# Editing a minibinder against bacterial glutaredoxin

A phenylalanine within a short, cysteine-flanked motif marks this site on the target, a bacterial glutaredoxin. A 94-residue minibinder covers it and the surrounding surface with two helices.

Target sequence: MKNVEIYTSPLCGFCHAAKRLLSQKGIDFAEVDVLADPDRKPEMVQRAKGSRTVPQIFVGDVHVGGCDDLYALERAGKLDQLLAA

Starting binder: DKKVKDHFEFMSDIHRKQMKYFAKAYAKLKSKKEKKKLAKELLKEMRKGFNDAHFFFIKQNDLSEKEIKAVSAIRKGFLDFADKFFGKVLKKLN

Predicted starting complex, target first:
């Protein structure tokens, strides 16, 4: 089971949509709220290779991207493989 | 309808988390000027959050005409509440 991390903000609708998909698949994920903990935002930006937006999703060391990227993997039938590997 | 009910609960969770953040941030500010700025910025961001969640949900689901009307009414309800609530906050700070 891969370790899943998601950087979020409570204000972000896309963040909630990403978490909804992960929860529907029964995936435990670590949530980093960058609005509550602003010191963690530079960490997110570095890991996301410059992206400053939330959400940012990581499965193990793989940077999935944001909400659109996560849902694109699901539509392509590739998300389950990534999560299980 | 299950899809519409699930979406309402989803939007309600977003709303609850947004309001929890606002309450904490607002309570830390001392000046009316800063509180007014926060309220204006948060209204804008909260509306964006509801709209993004709404249109993304419609994009990701095959909804009937009836279901689209229902989720659109849900969106309007959350937007109207945010407008009314923050309108009152801003009025009190003038």
């Amino acid at each position: 089971m891969k370790n899943v991390e998601i950087y979020t903000s409570p204000l972000c609708g896309f963040c909630h949509a990403a978490k909804r998909l992960l929860s529907q698949k029964g995936i435990d994920f670590a949530e980093v709220d960058v609005l509550a903990d602003p010191d963690r935002k530079p960490e997110m930006v570095q890991r996301a290779k410059g992206s400053r937006t939330v959400p940012q999703i990581f499965v193990g060391d793989v940077h999935v991207g944001g909400c659109d990227d996560l849902y694109a993997l699901e539509r392509a039938g590739k998300l389950d493989q990534l999560l299980a590997a | 309808d299950k899809k519409v009910k699930d979406h309402f609960e989803f939007m309600s969770d977003i709303h609850r988390k947004q309001m929890k953040y606002f309450a904490k941030a607002y309570a830390k500010l001392k000046s009316k000027k800063e509180k007014k700025k926060l309220a204006k910025e948060l209204l804008k961001e909260m509306r964006k959050g509801f709209n993004d969640a709404h249109f993304f949900f419609i994009k990701q689901n095959d909804l009937s005409e009836k279901e689209i009307k229902a989720v659109s009414a849900i969106r309007k309800g959350f937007l109207d509440f945010a407008d009314k609530f923050f309108g009152k906050v801003l009025k009190k700070l003038n």

All structures and binding effects here are computed, and none comes from experiment. Each variant edits the working design, the best binder so far, and is compared with it.

## 1. Q18→S

Q: What happens when Q18, on binder helix 1, shrinks to serine?

A: Q18→S ranks worse. Glutamine rests against target L11 and hydrogen-bonds to its backbone. Losing that support may matter in this design, but the variant has no reliable pose to inspect.

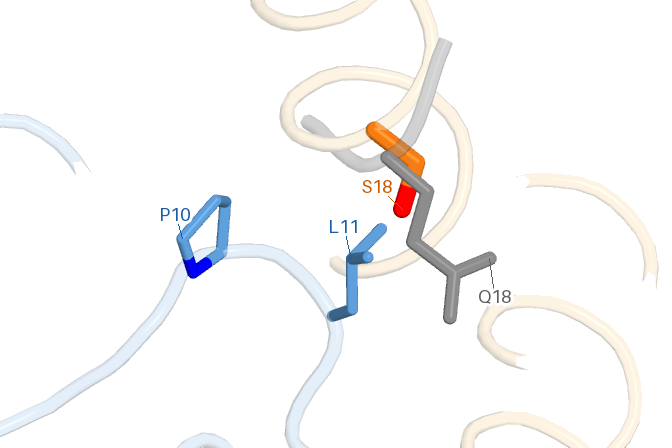
Q18→S beside target P10 and L11, with the old side chain gray, the new one orange and target residues blue. Only one of the repeated predictions is pictured each time, with dashes for its possible hydrogen bonds; a bond that most other predictions lack is treated as absent in the text.

## 2. D13→E

Q: Does a longer acid at binder position 13 matter?

A: D13→E ranks about the same and is not kept. Aspartate only grazes target H16 and glutamate finds no lasting contact, so little seems at stake.

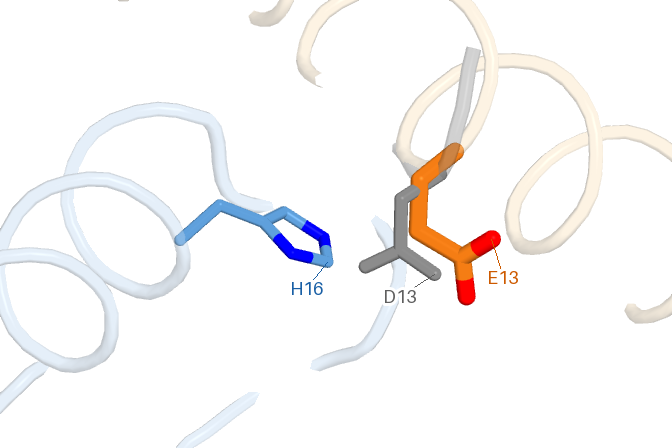
D13→E beside target H16.

## 3. D6→Y

Q: How does tyrosine fare in place of binder D6?

A: D6→Y is predicted to weaken binding. Aspartate brushes target R20, while the tyrosine variant cannot be placed confidently. Removing a negative charge near arginine may be the cost.

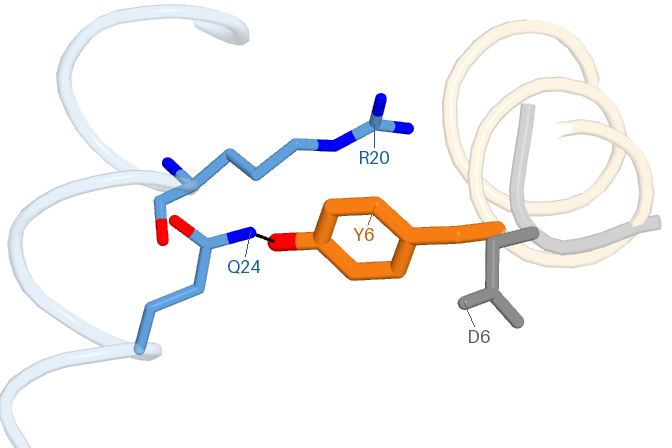
D6→Y beside target R20 and Q24.

## 4. Y21→F

Q: What if binder Y21 has its hydroxyl removed?

A: Y21→F is computed to be unfavorable. Tyrosine lies against target loop residues P10, L11 and L35. The hydroxyl apparently matters, but these contacts do not show why, and the new pose is uncertain.

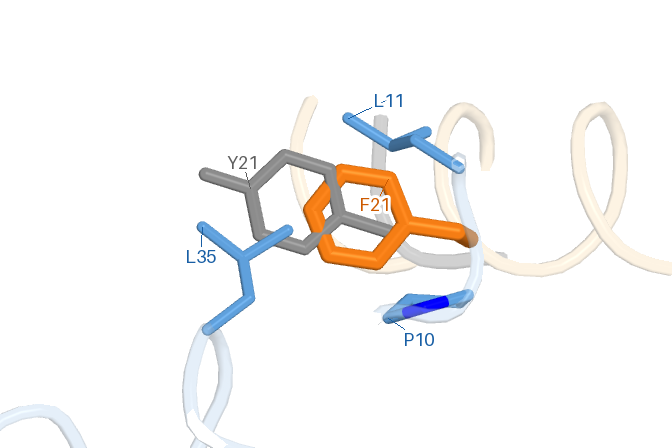
Y21→F beside target P10, L11 and L35.

## 5. F56→W

Q: What does a larger ring do at position 56, on binder helix 2?

A: With F56→W, the modelled interaction gets weaker. Phenylalanine nestles among target F14, A17, C67 and Y71. Tryptophan may be too large for that space, though no dependable structure confirms this.

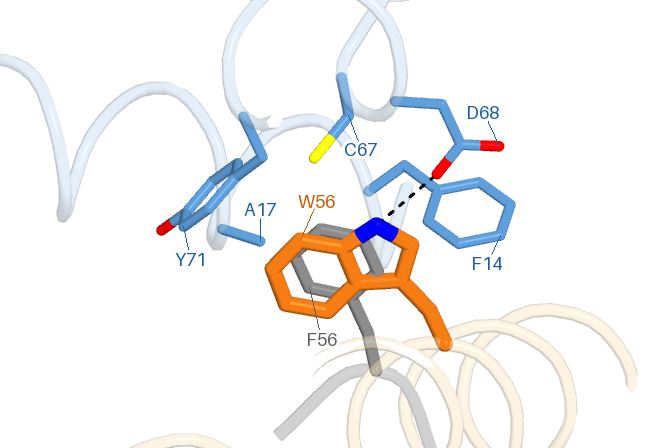
F56→W among target F14, A17, C67, D68 and Y71.

## 6. I14→H

Q: How does a polar ring compare with binder I14?

A: I14→H leaves predicted binding about level, so isoleucine stays. Histidine keeps the contact with target H16 and adds L11, C12 and G13, but binder Q18 loses its hydrogen bond to the target backbone. These changes may cancel.

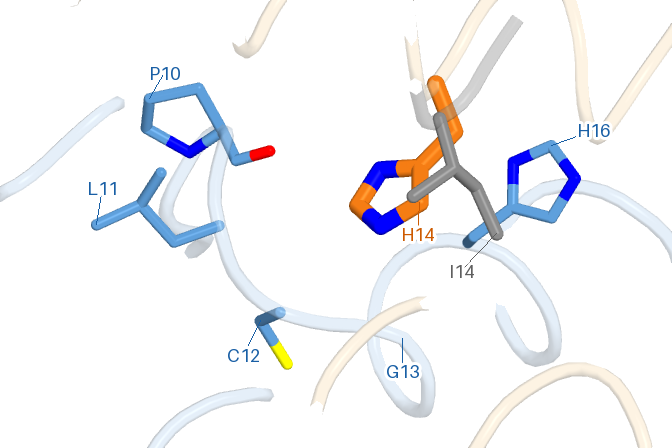
I14→H beside target P10, L11, C12, G13 and H16.

## 7. F10→L

Q: What follows when binder F10 becomes leucine?

A: F10→L ranks far better and enters the working design. Phenylalanine touches target H16, A17 and R20, and leucine retains H16 and R20. Elsewhere, binder D6 gains a hydrogen bond to target Q24, binder E9 a salt bridge to target R20, and binder A53 a contact with target G13. The smaller side chain plausibly lets its neighbors settle against the target helix.

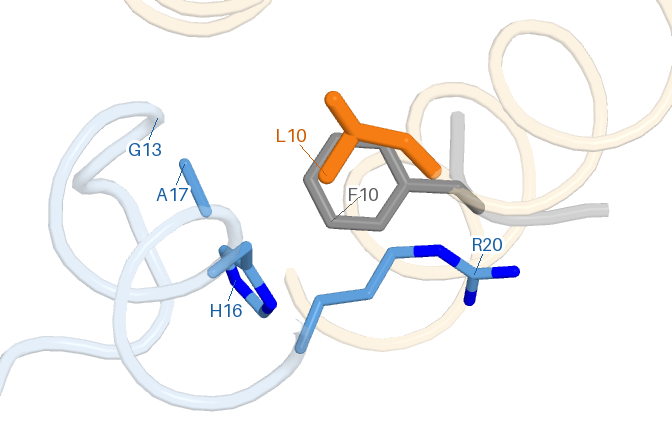
F10→L beside target G13, H16, A17 and R20.

## 8. E9→D

Q: Does shortening the acid at binder position 9 matter?

A: E9→D is computed to be roughly neutral and is not kept. Either acid pairs with target R20, although this variant loses the hydrogen bond from binder D6 to target Q24.

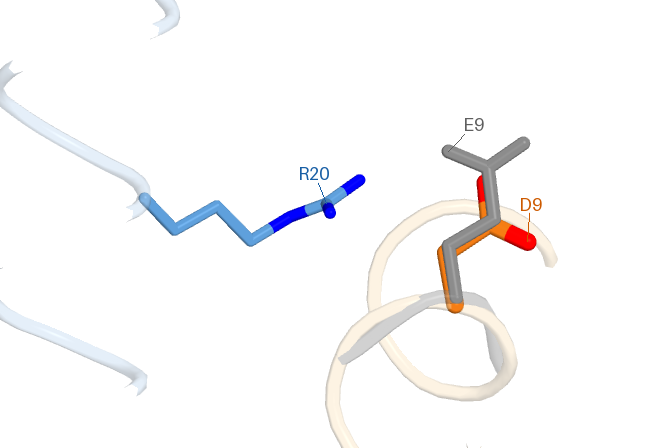
E9→D beside target R20.

## 9. K17→R

Q: How does arginine compare with binder K17?

A: K17→R is predicted to weaken binding greatly. Both residues lean on target H16 and hold a positive charge near target K19. Arginine's bulkier charged group may be harder to accommodate, but the unchanged contacts leave the large drop unexplained.

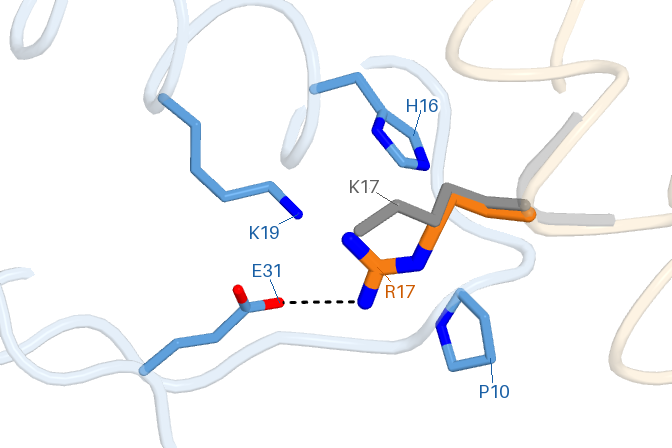
K17→R beside target P10, H16, K19 and E31.

## 10. Y21→L

Q: What if leucine replaces binder Y21?

A: Y21→L ranks far worse. Leucine still reaches target P10, L11 and L35, and binder Q18 even gains a hydrogen bond to the backbone of target P10. Together with the phenylalanine result, this suggests that tyrosine supplies more than hydrophobic contact.

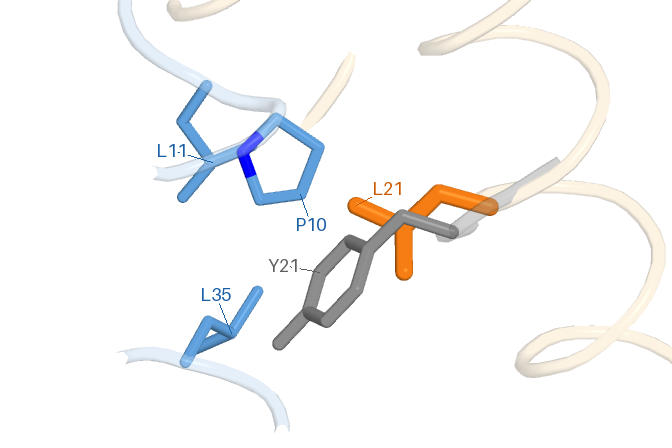
Y21→L beside target P10, L11 and L35.

## 11. Q18→S

Q: What does serine at position 18 do in the binder carrying L10?

A: Q18→S is now computed to be favorable and is carried forward. Serine gives up glutamine's hydrogen bond to the target L11 backbone and only skims P10 and L11, so the contacts do not explain the gain. The reversal from variant 1 suggests that F10→L changes what fits here.

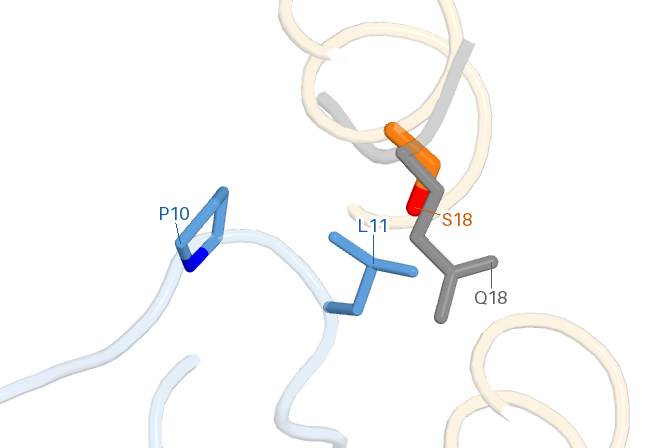
Q18→S beside target P10 and L11.

## 12. S18→I

Q: How does a branched hydrophobic residue fare at the same position?

A: S18→I makes the modelled interaction weaker. Isoleucine presses on target L11, which serine hardly reaches. Serine now outranks both larger residues, so this working design may prefer little bulk beside the loop.

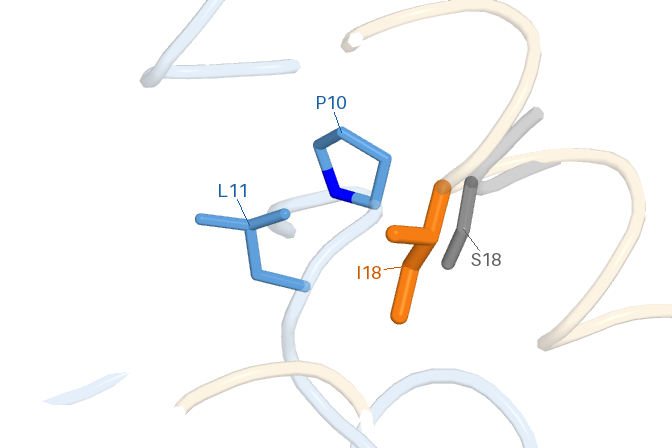
S18→I beside target P10 and L11.

## 13. G49→Y

Q: What happens when G49, on binder helix 2, becomes tyrosine?

A: G49→Y is computed to be strongly unfavorable. Glycine makes glancing contact with target L11 and G13. A ring probably lacks room there, although the variant yields no trustworthy pose.

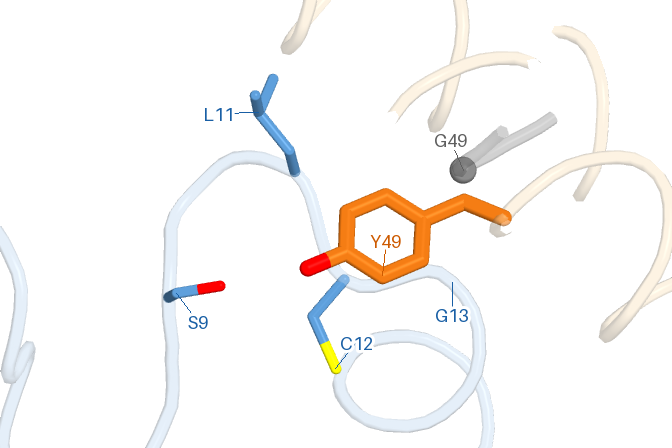
G49→Y beside target S9, L11, C12 and G13.

## 14. L42→V

Q: What is the effect of valine in place of binder L42?

A: L42→V is predicted to strengthen binding and joins the working design. Leucine sits against target L11, whereas valine just grazes it, and binder I14 gains contact with target G13. Less bulk here may allow a closer fit nearby.

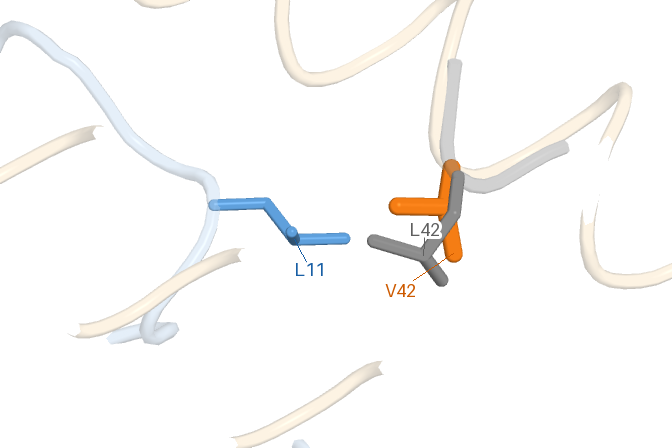
L42→V beside target L11.

## 15. L10→Y

Q: How does tyrosine compare with binder L10?

A: The modelled interaction gets much weaker with L10→Y. Leucine lies against target H16 and R20, while the variant's placement is unresolved. Phenylalanine also ranks far below leucine, suggesting that aromatic rings fit this spot poorly.

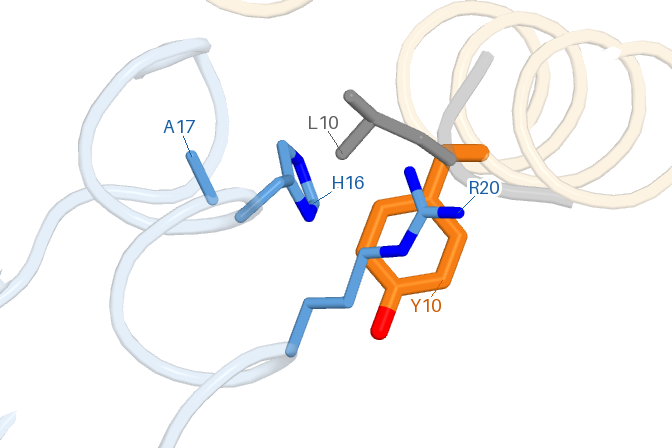
L10→Y beside target H16, A17 and R20.

## 16. Q60→M

Q: What if binder Q60 becomes nonpolar methionine?

A: Q60→M ranks worse. Both side chains contact target Y71, but only glutamine hydrogen-bonds to target R75. Losing the amide that accepts this bond is the likely cost.

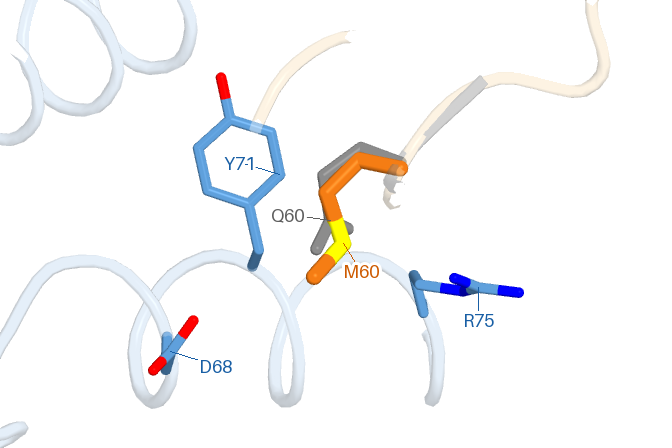
Q60→M beside target D68, Y71 and R75.

## 17. K17→A

Q: What does alanine do in place of binder K17?

A: K17→A ranks better and is kept. Lysine touches target H16, whereas alanine meets target P10. Given the arginine result, a small, uncharged residue appears to suit this position, though size and charge are not tested separately.

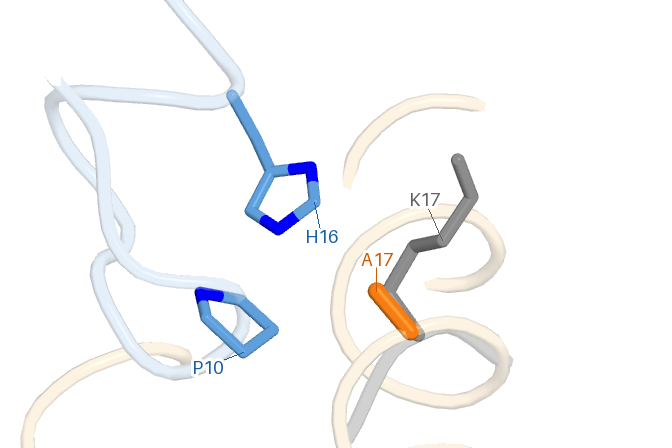
K17→A beside target P10 and H16.

## What this target wants from a binder

The best design carries F10→L + K17→A + Q18→S + L42→V. It ranks far better than the start, and its interface is predicted with confidence.

Final binder: DKKVKDHFELMSDIHRASMKYFAKAYAKLKSKKEKKKLAKEVLKEMRKGFNDAHFFFIKQNDLSEKEIKAVSAIRKGFLDFADKFFGKVLKKLN

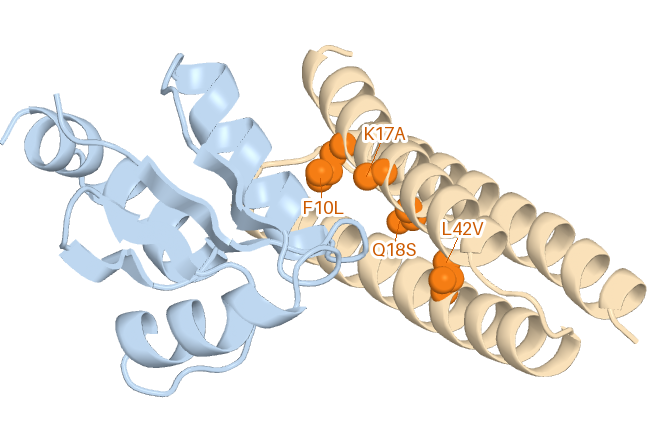
The final complex, with the target pale blue, the binder pale orange and side chains that differ from the start as orange spheres.

On binder helix 1, the predictions favor tyrosine at 21 against target P10, L11 and L35, and leucine at 10 against target H16, A17 and R20. Between them, binder I14 covers target G13 and H16. The small binder residues A17 and S18 meet target P10, the serine through a hydrogen bond to its backbone, though serine is favored only after F10→L. Binder D6, E9 and D13 form salt bridges with target R20, and D6 also hydrogen-bonds to target Q24.

On helix 2, they favor phenylalanine at 56 among target F14, A17, C67, D68 and Y71, and glutamine at 60 for its hydrogen bond to target R75. Valine at 42 and glycine at 49 appear to leave room for the target loop. Binder E45, D52 and A53, all untested, contact target L11, F14 and G13 respectively.

The predictions argue against aromatic rings at binder positions 6, 10 and 49, long positive side chains at 17, isoleucine at 18, phenylalanine or leucine at 21, tryptophan at 56 and methionine at 60. Overall, they favor keeping the aromatic anchors and polar partners while reducing the bulk around them.